Substitutions in a minibinder against glucose-inhibited division protein B

A methionine on a β-strand lies at the centre of the binding site on glucose-inhibited division protein B from Hujiaoplasma nucleasis, offering both backbone hydrogen bonds and a flexible nonpolar side chain to a 63-residue minibinder. All structures and binding effects described here are computed predictions, not experimental measurements.

Target sequence: MEFLNRLINLLDVNIHLIHGRAEELGIFNEFDIIMARAVAKLNILVEMALPMLKINGYFVAFKSIHYQEELDQAKHAIELLGGKVEKIINYTLTEDLQHVYILIRKIKHSPKIYPRSFAKIKKSPL

Starting binder sequence: MIKVFIITRKNGKEKFTEITLDITQEKLDKFLKDGSDEKIAEFFDALFESADNGTGFVVIYFN

Here is the predicted structure of the unmutated complex.
Amino acid sequence: MEFLNRLINLLDVNIHLIHGRAEELGIFNEFDIIMARAVAKLNILVEMALPMLKINGYFVAFKSIHYQEELDQAKHAIELLGGKVEKIINYTLTEDLQHVYILIRKIKHSPKIYPRSFAKIKKSPL
Amino acid sequence: MIKVFIITRKNGKEKFTEITLDITQEKLDKFLKDGSDEKIAEFFDALFESADNGTGFVVIYFN
Repeated sequence: MEFLNRLINLLDVNIHLIHGRAEELGIFNEFDIIMARAVAKLNILVEMALPMLKINGYFVAFKSIHYQEELDQAKHAIELLGGKVEKIINYTLTEDLQHVYILIRKIKHSPKIYPRSFAKIKKSPL
Repeated sequence: MIKVFIITRKNGKEKFTEITLDITQEKLDKFLKDGSDEKIAEFFDALFESADNGTGFVVIYFN
């Protein structure tokens, strides 16, 4: 619950909260896949997402074909948080429909100090 | 079973959806390694579409 509340506050959105025992156990190593579209820069997203993933889980980011700058900026965060870029899926239906999926696999545990507070993540992205 | 957490933006607002897939981790890993880019993209597109439509939103608590 606490991480989800931090995520909600960071993104300033109306949220359907995940119900259950999350607040009792935390939301770390919980999901097999986390996906994000049109939300934040990749380095911010990986700090929020990778701690919630199980080892061998996947974070999947939907990005434009101009993704490379965001990926370069996120390289340190990905490595620090235990992730590895597994695959980049470039899919073009038409000249007007081009996007990529960046597939990041969690191969090691994220350090316990992550995610940092929402304020720190926004002000000083990894 | 595979737990998927999906973050989208709809009408200027972020939306959080949890979906459970009735497949094994082994089948998922094989699909992501061996599948064509087109089939993998269609899979992720379908998950985003499910989240946007609000259908199949299931909160699953993993203990």

This methionine is target Met35. The binder's first strand pairs with the target backbone from Asp32 to Arg37, while its second helix covers target Met35, Val60, Phe62 and Tyr101. Each trial modifies the reference, the best design so far, which is initially the starting binder.

In trial 1, Lys3→Gln, Asp29→Asn and Leu47→Val give what is predicted to be a far worse binder. First-strand position 3 loses its salt bridge to target Glu30 and its backbone pairing, and first-helix position 29 loses its hydrogen bond to target Tyr58. Val47 still meets target Met35 in a shifted pose. Frayed strand pairing may contribute, but no single substitution can be blamed.

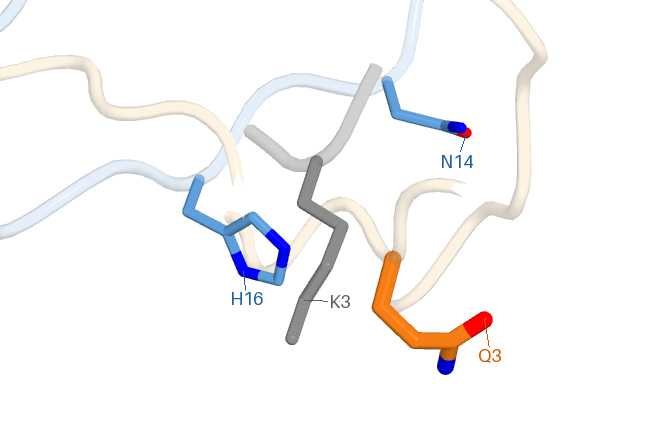
Lys3→Gln near target Asn14 and His16, with the old binder laid onto the new pose (old side chain gray, new orange, target residues blue). Throughout, dashed lines are the polar contacts of just the one model drawn; the text counts only contacts that most of the models share.

In trial 2, the Thr8→Asp variant's predicted binding parallels the reference. The first-strand threonine only grazes target Arg37, whereas aspartate forms a salt bridge with it. The pose shifts and binder Phe44 leaves target Leu103, which may offset the new charge pair.

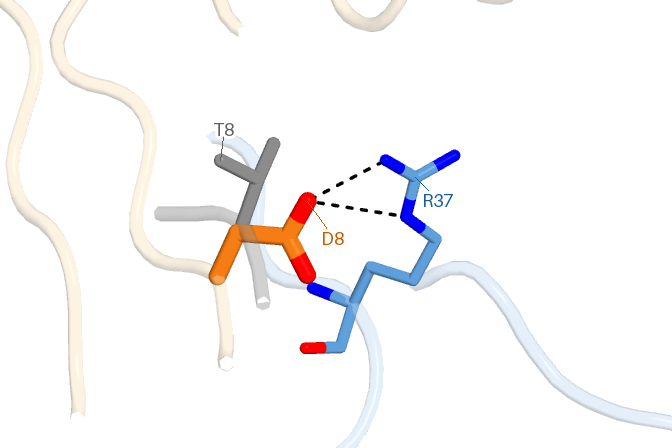
Thr8→Asp beside target Arg37.

Trial 3 combines Met1→Ile, Ile7→Glu and Gly35→Ser, and modelled target engagement is greatly reduced. Loop positions 1 and 35 remain marginal. Ile7 pairs with the backbone of target Met35 and Arg37 and rests against Ala36 and Val39, while glutamate holds none of these contacts as the pose moves. A charge on this nonpolar patch is the likeliest cause, although it is not tested alone.

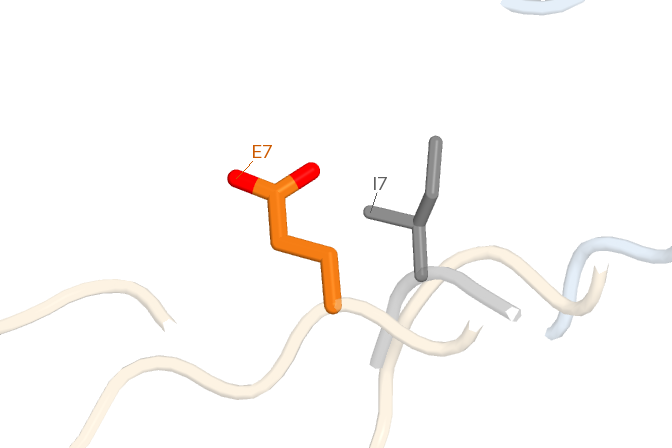
Ile7→Glu, with the old binder laid onto the new pose and no target residue close enough to draw.

Relative to the reference, Asp37→Ile in trial 4 makes the predicted interaction far weaker. Both side chains touch target Ile89 from the start of the second helix, but the pose shifts, separating binder Phe44 from target Leu103 and binder Phe48 from target Tyr101. Aspartate often stabilizes the start of a helix, a possible explanation where the local contact offers none.

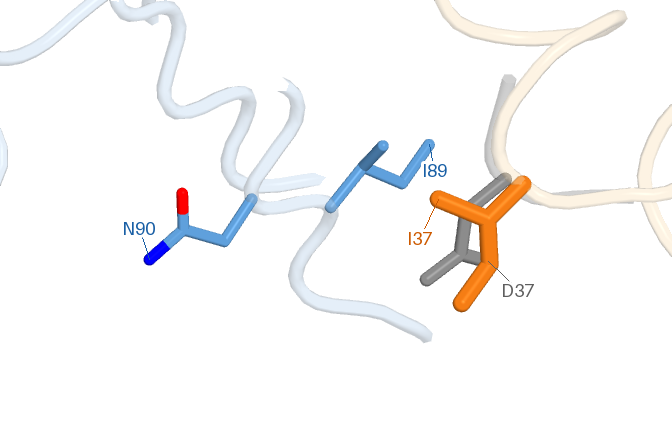
Asp37→Ile near target Ile89 and Asn90, with the old binder laid onto the new pose.

With Lys15→Tyr, Leu28→Glu and Phe57→Leu in trial 5, predicted recognition of the target is essentially unchanged. Second-strand Tyr15 reaches target Arg21, first-helix Glu28 keeps the contact with target Ile33, and loop residue Leu57 brushes target Ile15. The altered pose trades hydrogen bonds to target Tyr58 and Lys87 for a salt bridge to Lys87, so gains and losses may cancel.

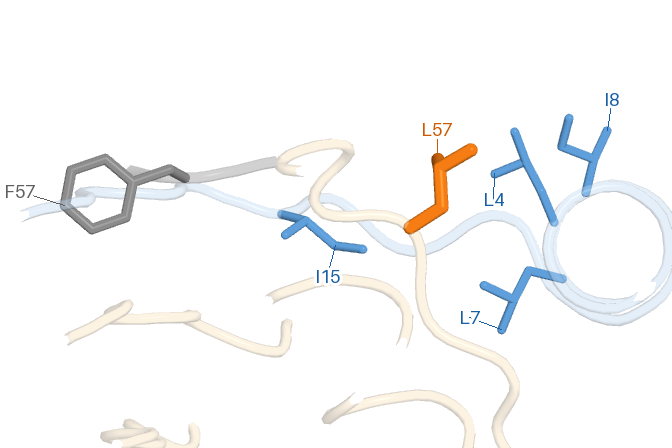
Phe57→Leu near target Leu4, Leu7, Ile8 and Ile15, overlaid in the new pose.

Trial 6 introduces Lys3→Leu, Leu32→Tyr and Ile40→Tyr, giving a binder expected to be far worse. The original residues contact target Glu30, Tyr58 and Ile89, respectively. The variant cannot be placed reliably, so crowding by the two helical tyrosines and a penalty for the lost charge remain conjecture.

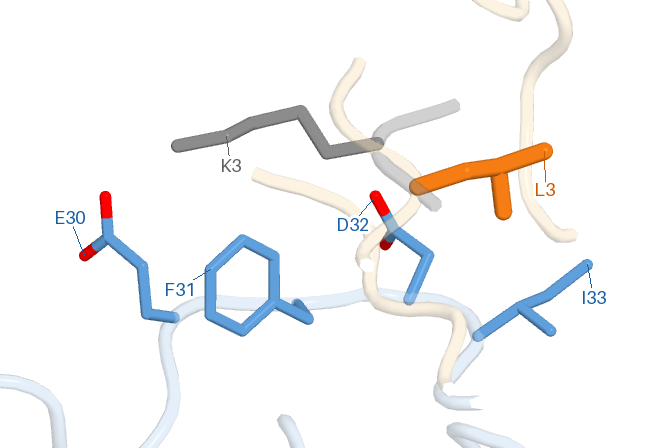
Lys3→Leu laid onto the earlier pose, beside target Glu30, Phe31, Asp32 and Ile33.

In trial 7, the computed binding of the Lys3→Val, Phe5→Ile and Ile40→Trp variant falls far below the reference. First-strand Phe5 originally nestles among target Leu4, Leu7, Phe31, Ile34 and Met52. Isoleucine may fill that space poorly, or tryptophan may crowd target Ile89, but the pose is too uncertain to tell.

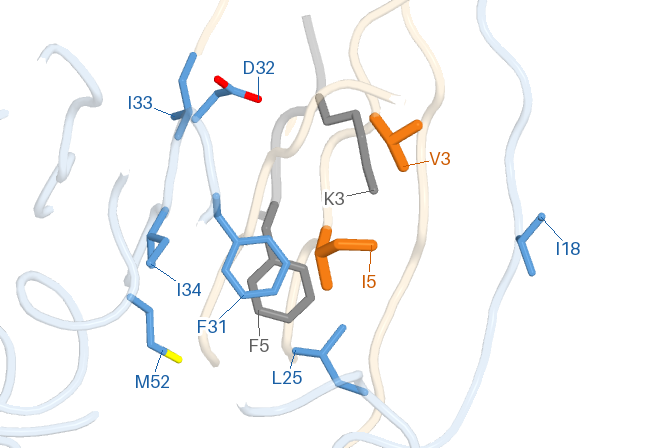
Phe5→Ile and Lys3→Val with target residues including Phe31, Asp32, Ile34 and Met52.

Trial 8 applies Phe5→Leu, Leu28→Met and Phe48→Ala, and predicted engagement drops sharply. Although the pose shifts, Leu5 keeps its backbone pairing and Met28 still touches target Ile33. Second-helix Phe48 spans target Met35, Ala36, Arg37, Phe62 and Tyr101, a surface that alanine scarcely reaches. Removing this ring is plausibly the main cost.

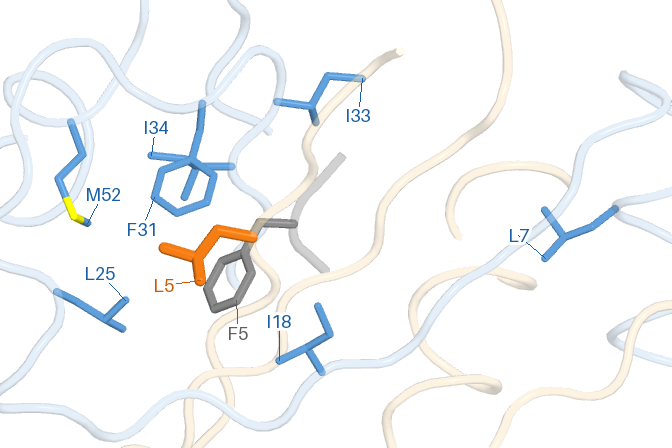
Phe5→Leu among target residues including Leu25, Phe31, Ile34 and Met52.

Compared with the reference, Lys3→Ile, Asp52→Phe and Phe62→Tyr in trial 9 make the modelled interaction much weaker. Position 3 disengages, and second-helix position 52 loses its salt bridge to target Arg37. In the displaced pose, loop residue Tyr62 gains a backbone hydrogen bond to target Asp32, apparently too little to compensate.

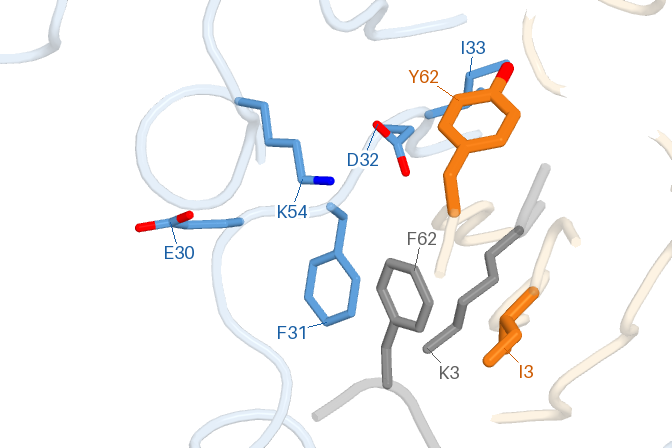
Lys3→Ile and Phe62→Tyr with target Glu30, Phe31, Asp32, Ile33 and Lys54.

In the Glu14→Arg, Phe16→Leu and Glu42→Asp variant of trial 10, predicted recognition is poorer. On the second strand, position 14 keeps target Val39 but loses Leu11 and Val13, and position 16 exchanges target Leu7, Leu11 and Ile15 for Ala22. Helical position 42 stays peripheral. Reduced nonpolar coverage in the shifted pose may account for the decline.

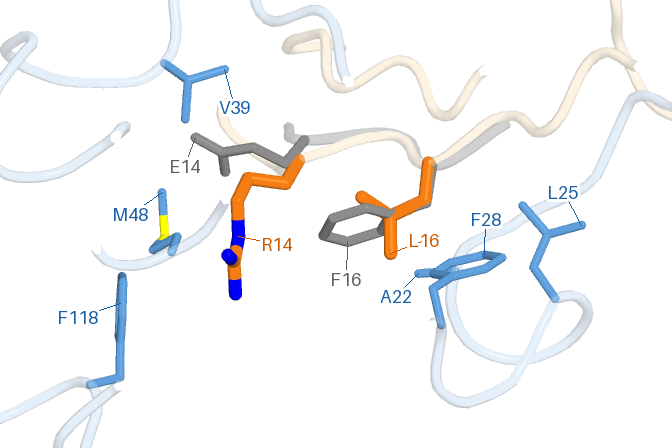
Phe16→Leu and Glu14→Arg near target Ala22, Leu25 and Val39, overlaid in the new pose.

In trial 11, Phe16→Arg, Asp37→Glu and Asp52→Leu yield a binder predicted to be worse. The pose moves, Arg16 gives up the phenylalanine's nonpolar contacts, and Glu37 stays against target Ile89. Leu52 cannot form the salt bridge to target Arg37, a loss shared with trial 9 but isolated in neither.

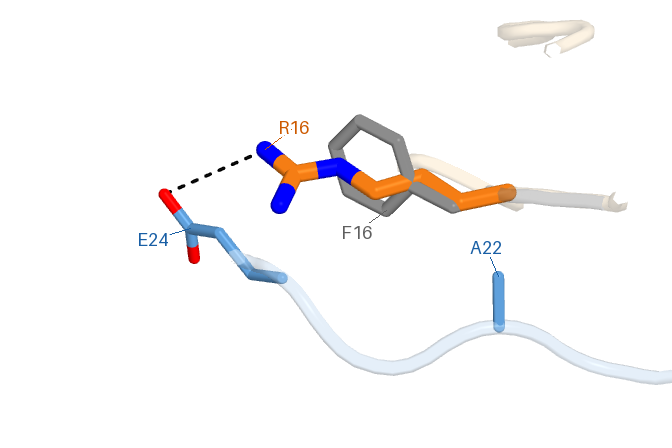
Phe16→Arg near target Ala22 and Glu24, overlaid in the new pose.

In trial 12, the Leu32→Gly variant's modelled binding roughly matches the reference. This first-helix position loses its contact with target Tyr58 and its backbone hydrogen bond to target Lys87. The binder resettles with its Phe5 and Phe16 against target Leu25, which may compensate. Binder Lys3 also loses its salt bridge, suggesting that this charge pair is dispensable.

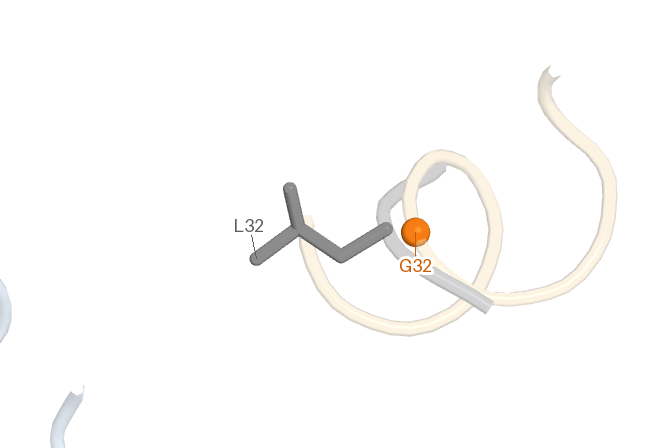
Leu32→Gly, overlaid in the new pose, with no target residue near enough to draw.

Trial 13 makes the single substitution Glu18→Leu, and predicted engagement improves. Both second-strand side chains contact target Phe31, but leucine presumably suits the aromatic ring better than a carboxylate does. The pose shifts, bringing binder Thr8, Phe31 and Phe43 against target Arg37, Leu11 and Leu7, respectively, while binder Phe44 leaves target Leu103. This variant replaces the starting binder as the reference.

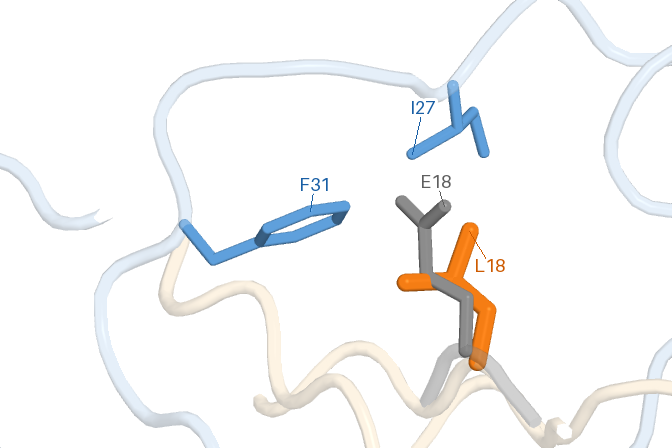
Glu18→Leu near target Ile27 and Phe31, overlaid in the new pose.

Relative to the new reference, Gln25→Arg, Leu28→Phe and Phe57→Ser in trial 14 make the computed interaction neither stronger nor weaker. First-helix Arg25 adds a salt bridge to target Asp32 and a hydrogen bond to the backbone of target Asn56, and Phe28 retains target Ile33. Ser57 gives up the ring's contacts with target Ile18 through Arg21 and Leu25, perhaps cancelling those gains. The substitutions are not kept.

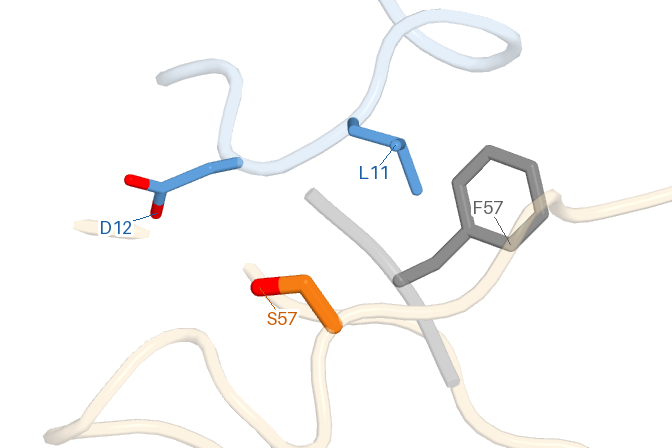
Phe57→Ser near target Leu11 and Asp12, overlaid in the new pose.

With Phe5→Leu, Phe16→Arg and Lys33→Gln in trial 15, predicted recognition is better. Leu5 preserves the strand pairing and the contacts with target Phe31 and Ile34, and first-helix Gln33, like lysine, only skims target Lys87. Phe16 has no stable partner in this reference, so arginine, which grazes target Gly20, Met48 and Met52, sacrifices no packing there, unlike in trial 11. Elsewhere, binder Leu21, Asp22 and Val58 gain target Ile15, Asn14 and Leu4, respectively, while some loop contacts lapse. The benefit may therefore be indirect, and all three substitutions pass together into the reference.

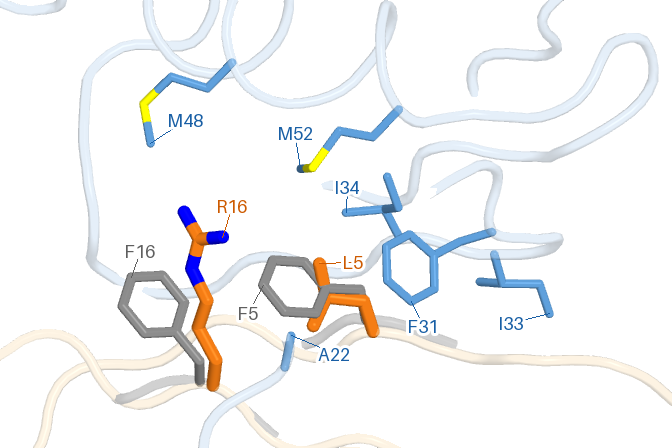
Phe5→Leu and Phe16→Arg with target Ala22, Phe31, Ile33, Ile34, Met48 and Met52.

Trial 16 repeats Thr8→Asp, which is predicted to be a neutral change. Aspartate again adds a salt bridge to target Arg37, but binder Leu18, Val58 and Ile60 each lose a nonpolar contact. The charge pair brings no evident net gain in either background, and Thr8 stays.

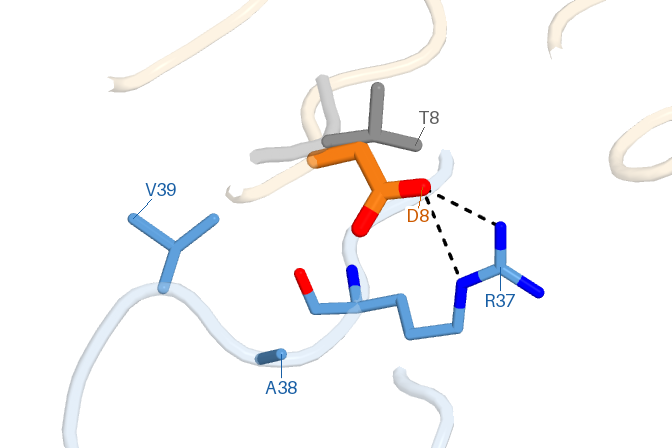
Thr8→Asp beside target Arg37, Ala38 and Val39.

In trial 17, the Gln25→Arg variant's expected binding is level with the reference. Glutamine hardly reaches target Asp32 and Asn56, whereas arginine bonds to both. As in trial 14, binder Asp29 loses its hydrogen bond to target Tyr58, suggesting an exchange of polar contacts. The reference is unchanged.

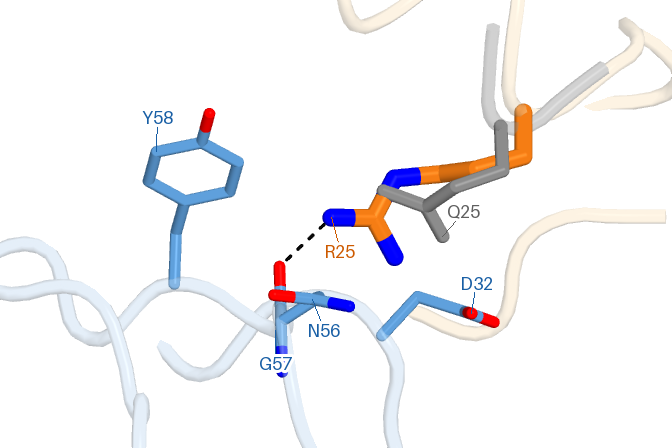
Gln25→Arg with target Asp32, Asn56, Gly57 and Tyr58.

Trial 18 combines Val4→Ile, Thr8→Asp and Leu28→Asn, and computed engagement is reduced. First-strand Ile4 keeps target Ile33 and Met35, and Asp8 forms the salt bridge that is neutral on its own. Asn28 loses target Tyr58 and most of its hold on Ile33. A short polar side chain may suit this patch poorly, but glutamate is tolerated there in trial 5, and extra bulk at position 4 could also contribute.

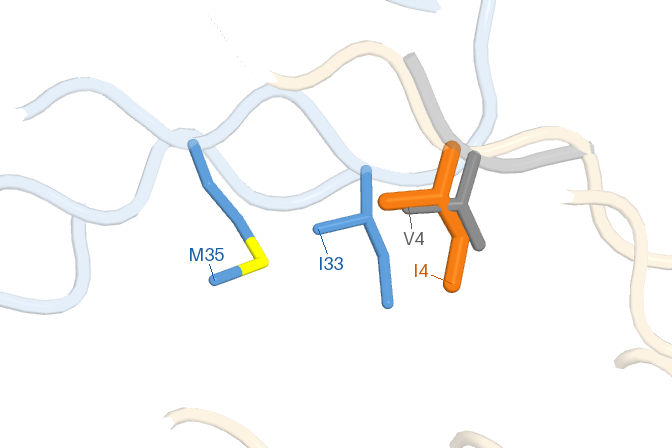
Val4→Ile against target Ile33 and Met35.

Relative to the reference, Ile6→Val in trial 19 leaves the predicted interaction about as strong. Both first-strand side chains rest on target Met35, so the extra carbon of isoleucine appears unnecessary. The substitution is not carried forward.

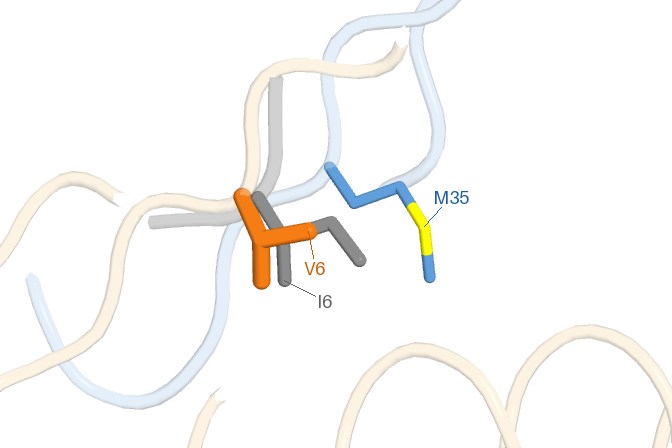
Ile6→Val against target Met35.

The best design overall comes from trial 15. It carries Phe5→Leu, Phe16→Arg, Glu18→Leu and Lys33→Gln, has a confidently modelled interface, and is predicted to bind far better than the starting binder.

Final binder sequence: MIKVLIITRKNGKEKRTLITLDITQEKLDKFLQDGSDEKIAEFFDALFESADNGTGFVVIYFN

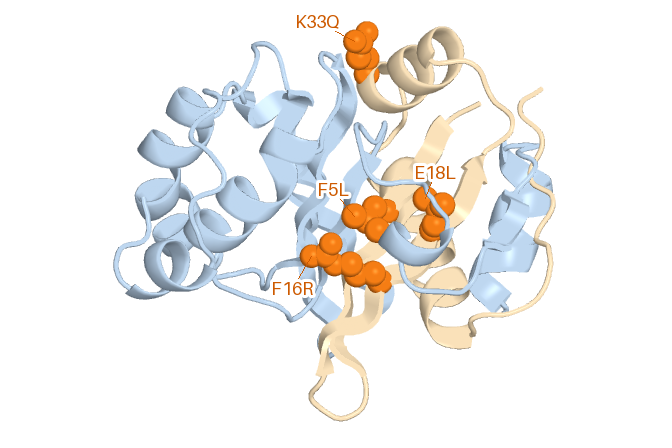
The final complex, with the target pale blue, the binder pale orange and the side chains that differ from the start as orange spheres.

The predictions favor a binder that pairs with the target backbone and covers the adjoining nonpolar surface. Binder positions 3, 5 and 7 hydrogen-bond along target Asp32 to Arg37, while positions 18, 20, 22, 58 and 60 pair along target Val13 to Ile18. Positions 4 to 7 suit nonpolar side chains, with leucine sufficient at 5 and valine at 6. The clearest single preference is leucine over glutamate at position 18, facing target Ile18, Leu25 and Phe31. On the second helix, the favored design keeps aromatic Phe44 and Phe48 over target Met35 and Tyr101, with Asp52 beside target Arg37.

The predictions argue directly against isoleucine at binder position 37. Combined substitutions also caution against replacing binder Lys3 or Asp52, placing glutamate at 7 or asparagine at 28, and truncating Phe48. Added salt bridges from positions 8 and 25 bring no predicted advantage, so strand pairing and nonpolar fit appear to be the better priorities.